# Substitutions in a minibinder against a phage zinc finger domain protein

The target is a DNA-binding phage zinc finger domain-containing protein from Rhodobacterales.

Target sequence: MPDFTAHEHPVLAVACPTCRAKAGAWCRRPSGHVASDLHKTRRIEADRLFIEQHGELAAIIRAAPGWLIDPRGRARD

Starting binder sequence: SKAAKRARAFENIANIIKQLMRFIKKGMLSLKKARELASNIIEYMMKQVKDDKKIMKMLKKLHKQVKKAKSVKQMMKAVKKMMKIVNKVLQ

Backbone model:
């Protein structure tokens, strides 16, 4: 079960379906260089797993230097 | 199952509460922000246990305590009680 608060960026909690970067590792281009952004497929997968784990109303809250989960954060918007 | 889904939700809630307590202890959240998060967590717990009158009564009382907390110390006391309720549900 991914921990969306364990990493510098919440999307890092899941492996990338495109470049196969493991949890905690940044995405890579086909060339092997570090990608400028996390891949779209990884962001979609992270969103899907976050919703499955915490529900559609949940939000990730930045409380620098870390992250918190508000299980009703989107209900206010 | 319904019971398994509730247990999974409360395991996730336990981790959320542990992280909230860490941030309050480190002074990384304002009292206002801690109250908002704690209140939202309690409301989410209530949705998971609508059919348990004993736990609902405990959560309603604790929800009022969180809203009335005037200091970080009072807020931490309330958040620790939230964790006790989670542990009771998971027993």
């Amino acid at each position: 079960m991914p921990d969306f608060t364990a990493h510098e960026h919440p999307v890092l909690a899941v492996a990338c379906p495109t470049c196969r970067a493991k949890a905690g590792a940044w995405c890579r281009r086909p060339s092997g260089h570090v990608a400028s952004d996390l891949h779209k497929t990884r962001r979609i997968e992270a969103d899907r797993l976050f919703i499955e784990q915490h529900g559609e109303l949940a939000a990730i809250i930045r409380a620098a230097p870390g992250w918190l989960i508000d299980p009703r954060g989107r209900a206010r918007d | 199952s319904k019971a398994a889904k509730r247990a999974r939700a409360f395991e996730n809630i336990a981790n959320i509460i542990k992280q909230l307590m860490r941030f309050i202890k480190k002074g990384m959240l304002s009292l206002k922000k801690a109250r908002e998060l704690a209140s939202n967590i309690i409301e989410y717990m209530m949705k998971q246990v609508k059919d348990d009158k004993k736990i609902m009564k405990m959560l309603k009382k604790l929800h009022k305590q969180v809203k009335k907390a005037k200091s970080v110390k009072q807020m931490m006391k309330a958040v620790k009680k939230m964790m006790k309720i989670v542990n009771k549900v998971l027993q």

All structures and changes in binding described here are computed predictions, not measurements.

Round 1. N40A/E43L alters the binder's second helix, where N40 hydrogen-bonds to target D70 and lies against target R72, and E43 forms a salt bridge with that arginine. Following these substitutions, the complex shows severely impaired predicted binding. The variant cannot be placed reliably on the target, probably because neither alanine nor leucine offers a polar partner to these charged residues. The starting design remains the template, the best design so far.

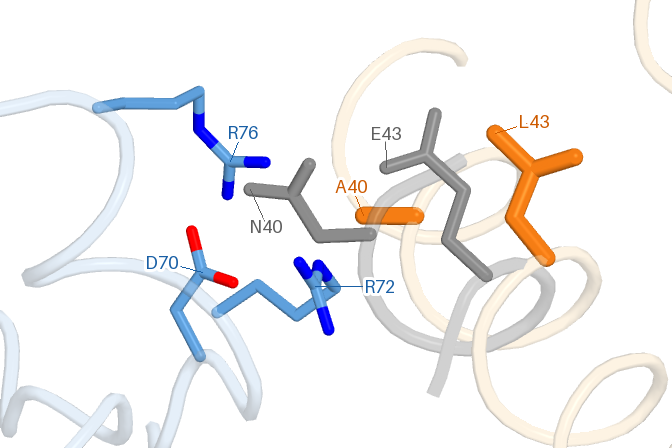
N40A/E43L beside target D70, R72 and R76, with old side chains gray, new ones orange and target residues blue. Only one of the repeated predictions is pictured each time, with dashes for its possible hydrogen bonds; the text follows the consensus of the predictions, so the two can differ.

Round 2. F23Y/E36Q changes a first-helix phenylalanine resting on target A63, G66 and L68, and a second-helix glutamate with no persistent target contact. Predicted engagement improves, and this variant becomes the template. Y23 stays against A63 and L68 and adds hydrogen bonds to the backbone of A63 and G66. Q36 remains uninvolved, and binder N12 loses contact with target M1. The new hydroxyl, meeting the backbone of a target loop, is the likely source of the gain, though neither substitution is tested alone.

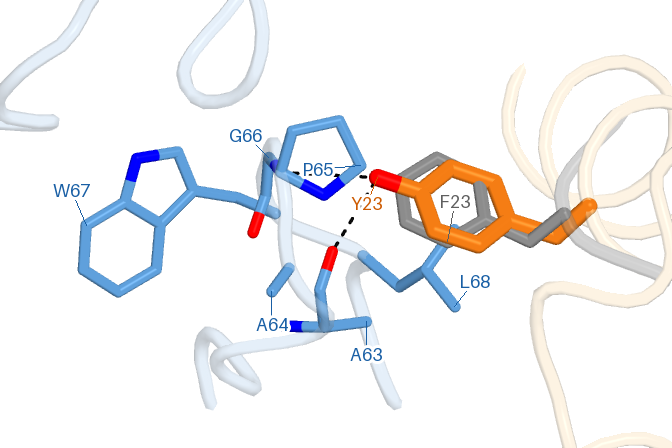
F23Y with the target segment from A63 to L68.

Round 3. L29K/N40Q replaces a loop leucine that touches target L68 and the asparagine bonded to target D70. Set against the template, the variant's predicted affinity comes out far behind. No dependable binding arrangement emerges. Lysine may put an unwelcome charge beside L68, and glutamine, although still an amide, may be too long to preserve the bond to D70.

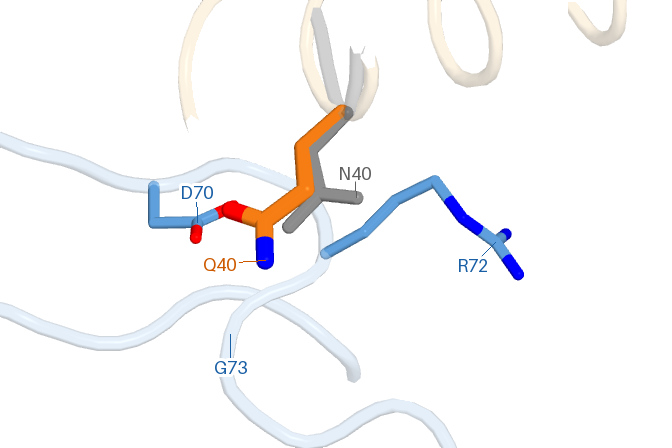
N40Q overlaid on the template's pose, near target D70, R72 and G73.

Round 4. L37F/Y44E changes two second-helix residues: L37 sits against target L68 and D70, and Y44 against target P71 and R72. The resulting complex is predicted to be much less stable. F37 keeps the leucine's partners and adds target I61, E44 still touches P71 and R72, and binder K47 is no longer close to R72. These contacts do not readily explain the loss. Glutamate may cover the proline less well than an aromatic ring, or phenylalanine may crowd its site.

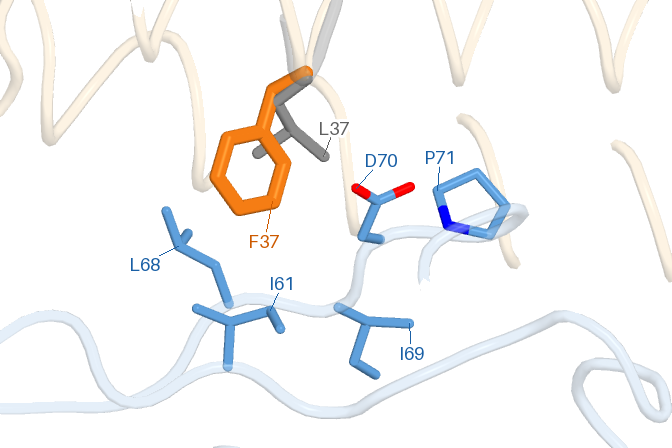
L37F among target I61, L68 and D70.

Round 5. L20R/Y44W replaces a first-helix leucine that only grazes target L68, along with the tyrosine over target P71 and R72. All told, the variant is expected to bind far more weakly. Its placement is too uncertain to assign contacts. Arginine could disturb the hydrophobic surroundings of position 20, and tryptophan could be too large for the tyrosine's space.

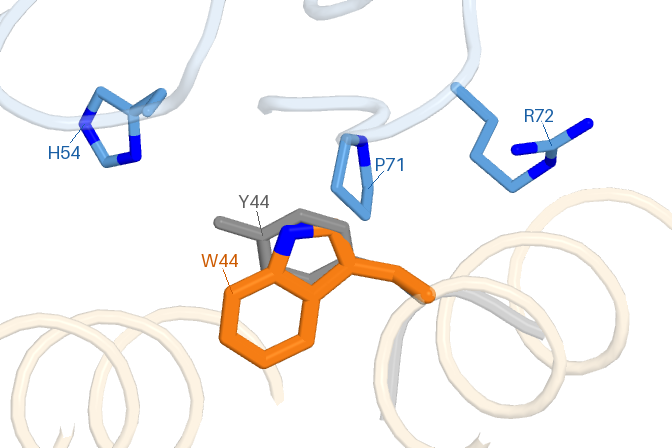
Y44W superimposed on the template's pose, with target H54, P71 and R72.

Round 6. Q19W/L20I changes neighbors in the first helix, where Q19 leans on target L68 and L20 just reaches it. The modelled complex shows greatly impaired binding, with no well-defined docking position. A bulky indole at 19 may obstruct the approach to the target strand, while a branch close to the backbone at 20 may upset the binder's own packing.

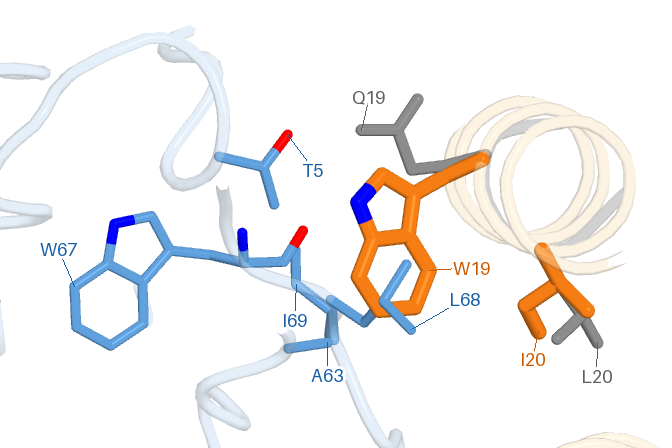
Q19W/L20I laid over the template's pose, near target W67, L68 and I69.

Round 7. Q19G/M28W removes the side chain leaning on target L68 and enlarges the loop residue that meets target P65. Computed engagement improves, and the variant is carried forward as the template. G19 makes only glancing contact with L68, W28 rests on P65, and binder Y23 now reaches P65 too. Aromatic faces pair well with proline rings, and glycine may leave room for a closer fit, but the two contributions cannot be separated.

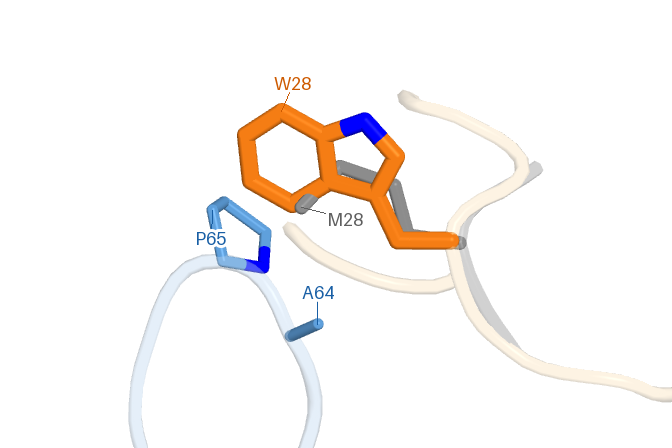
M28W next to target A64 and P65.

Round 8. Y23R/I41T replaces the tyrosine, which now hydrogen-bonds to the backbone of target A63, G66 and W67, and a second-helix isoleucine touching target P71. In predicted affinity, the variant falls far behind the template. It has no trustworthy bound structure. Arginine can donate hydrogen bonds but probably cannot reproduce the fit of a rigid ring, and threonine offers the proline less nonpolar surface.

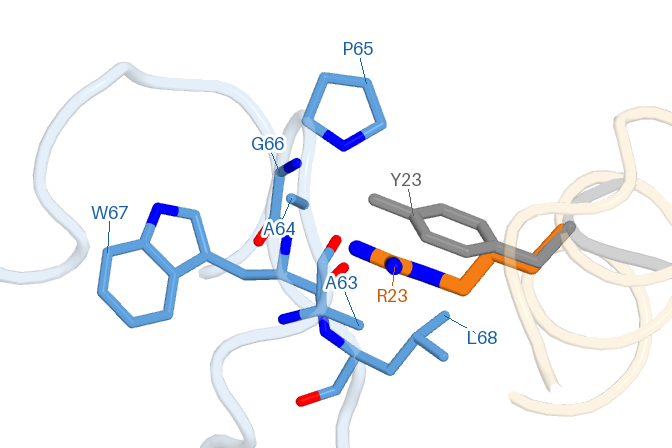
Y23R overlaid on the template's pose, alongside target A63 through L68.

Round 9. I16V/G19I shortens a first-helix residue in contact with target I69 and adds a side chain where glycine skims target L68. With these substitutions, the complex is predicted to be far less stable. Its geometry is uncertain, so any explanation is tentative: valine may fall short of I69, and isoleucine at 19 may hold the helix away from the target.

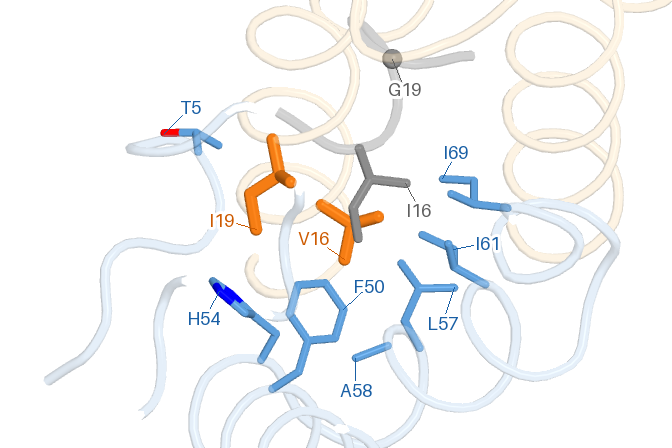
I16V/G19I with target F50, H54, I61 and I69.

Round 10. N40Y/K47E changes the asparagine bonded to target D70 and a second-helix lysine whose positive charge lies near target R72. Overall, the variant is computed to bind much more weakly, and no convincing interface is found. Reversing the charge at 47 ought to suit R72, so suspicion falls on the tyrosine, which probably cannot make the asparagine's short-reach hydrogen bond.

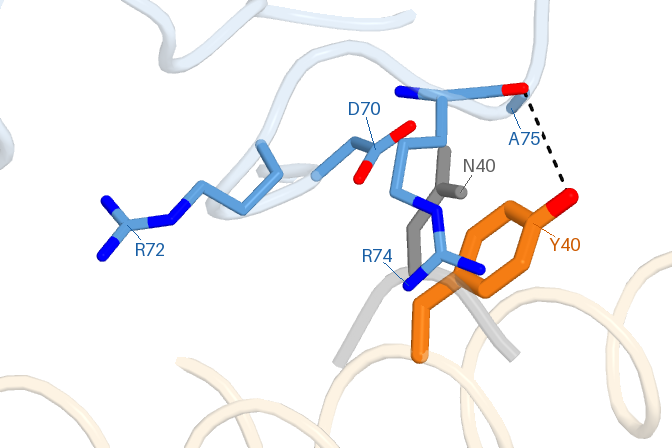
N40Y near target D70, R72 and R74.

Round 11. I16A/L37F trims the isoleucine touching target I69 and enlarges the leucine against target L68 and D70. Predicted binding is sharply impaired. The new contacts cannot be read with confidence, but alanine would plausibly leave a gap beside I69. F37 has now appeared in two unfavorable variants, each time with another substitution that could account for the result.

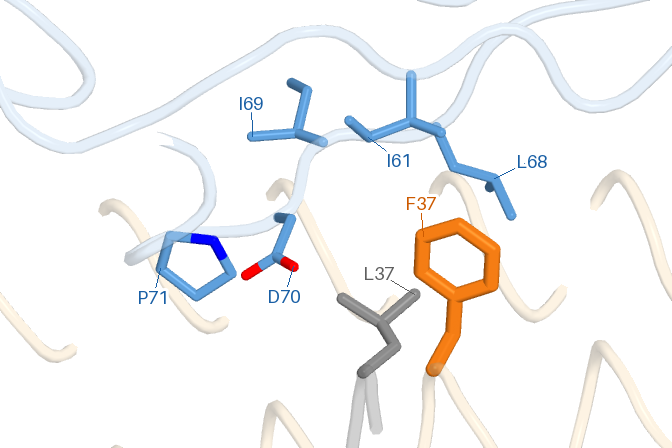
L37F with target I61 and the stretch from L68 to P71.

Round 12. G19I/W28M puts isoleucine at the glycine bordering target L68 and returns the tryptophan on target P65 to methionine. Modelled engagement is greatly reduced relative to the template. The binder shifts: I19 meets target F50, M28 has no lasting contact, and Y23 comes off P65. The shift suggests that a branched residue at 19, the missing indole, or both undermine the hold on the target loop.

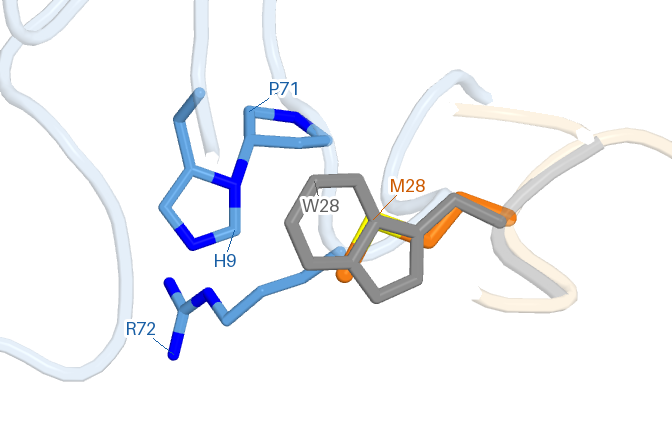
W28M with the template laid onto the variant's pose, showing target H9, P71 and R72.

Round 13. G19Q/E43R restores glutamine where glycine brushes target L68 and reverses the charge of the glutamate paired with target R72. The variant's expected affinity comes out behind the template's. Q19 contacts L68 and hydrogen-bonds to the backbone of target W67. R43 forms a salt bridge with target D77 but also lies against the like-charged R72. Trading attraction for repulsion there may outweigh both new bonds, although losing the glycine could also contribute.

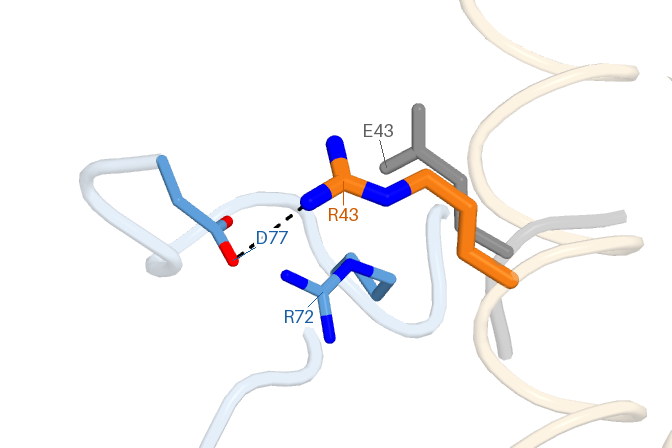
E43R with target R72 and D77.

Round 14. W28I/Y44Q replaces two aromatics, the tryptophan on target P65 and the tyrosine on target P71 and R72. The computed complex is much less stable. I28 only skims target A64 and P65, binder Y23 loses P65, and Q44 retains P71 but not R72. The smaller side chains apparently cannot supply the broad, flat cover that the rings give these loops.

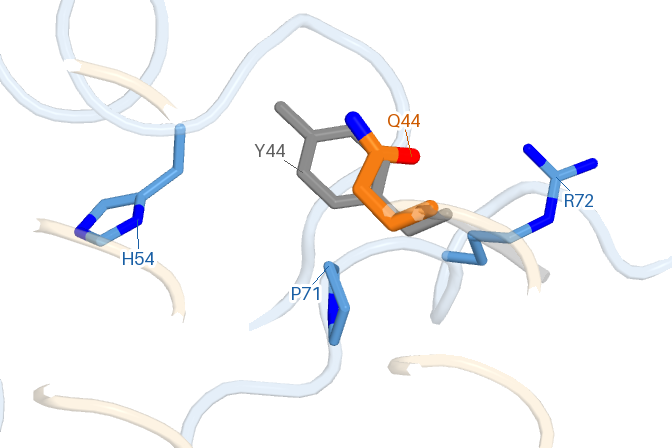
Y44Q beside target H54, P71 and R72.

Round 15. N40Y/K47Q again replaces the asparagine bonded to target D70, this time while neutralizing the lysine near target R72. Taken together, the substitutions give far weaker predicted binding. Y40 touches D70 but loses the hydrogen bond and the contact with R72, while Q47 has no regular partner. Removing a nearby like charge should do little harm, so this points toward position 40, where every replacement tried has been part of a much poorer variant.

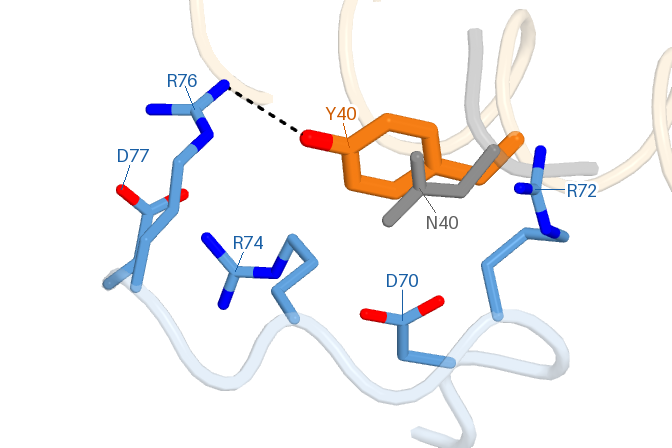
N40Y among target D70, R72, R74, R76 and D77.

Round 16. I16M/I41Y changes the isoleucines that contact target I69 and P71, respectively. Following these substitutions, the complex shows impaired predicted binding. M16 keeps I69 and adds target H54 and P71, and Y41 keeps P71 while hydrogen-bonding to the backbone of I69. However, binder L29 and L37 both lose target L68. The longer side chains may win their local contacts by prying apart the neighboring hydrophobic patch.

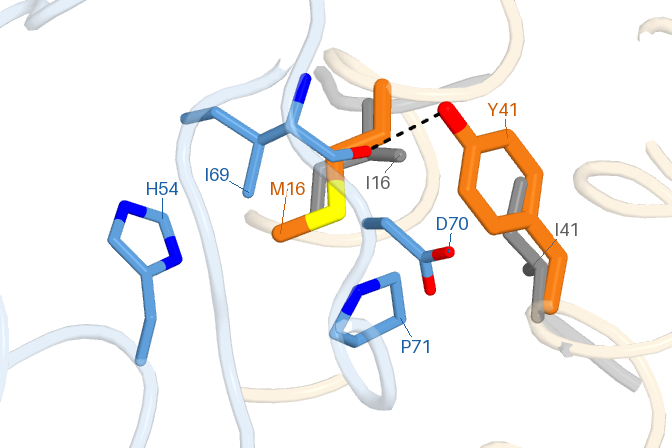
I16M/I41Y with target H54, I69, D70 and P71.

The best design overall is the template from round 7. It carries Q19G/F23Y/M28W/E36Q and is predicted to bind far better than the starting design.

Final binder sequence: SKAAKRARAFENIANIIKGLMRYIKKGWLSLKKARQLASNIIEYMMKQVKDDKKIMKMLKKLHKQVKKAKSVKQMMKAVKKMMKIVNKVLQ

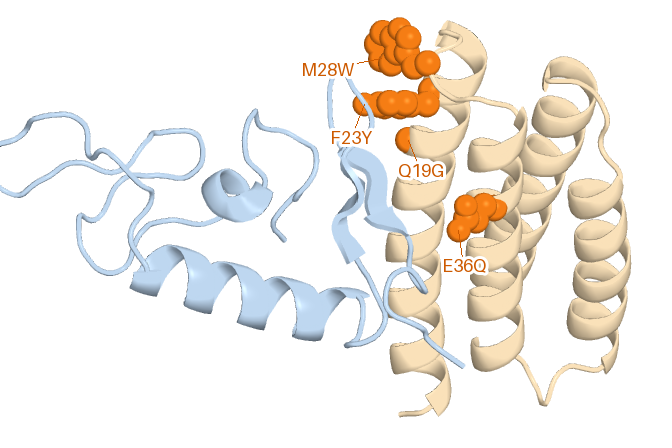
The final complex, with the target pale blue, the binder pale orange and side chains that differ from the start as orange spheres.

The predictions favor a binder that covers the target from A63 to R72, with aromatic rings on the prolines, aliphatic side chains along the strand and polar partners for the charges. Because substitutions come in pairs, the preference at any single position is an inference. At the target's A63–G66 loop, the favored residues are binder Y23, which combines ring contacts with hydrogen bonds to the backbone, and W28 on target P65, accompanied by glycine at binder position 19. Along the strand, medium-sized hydrophobic residues appear to fit best: binder L29 and L37 against target L68, and binder I16 against target I69.

Beyond these, binder I41 and Y44 cover target P71. The short amide of binder N40 bonds to target D70, and the acidic E43 pairs with target R72. Binder N12 adds a hydrogen bond to the backbone of target Q53, though its importance is untested.

The predictions argue against replacing N40, placing a positive charge at 43, or giving up the rings at 23, 28 and 44. They also disfavor variants with bulky hydrophobic residues at 19, smaller ones at 16, or positive charges at 20 and 29. Extra contacts alone are no sign of a better design, particularly when they come at the expense of the packing around target L68.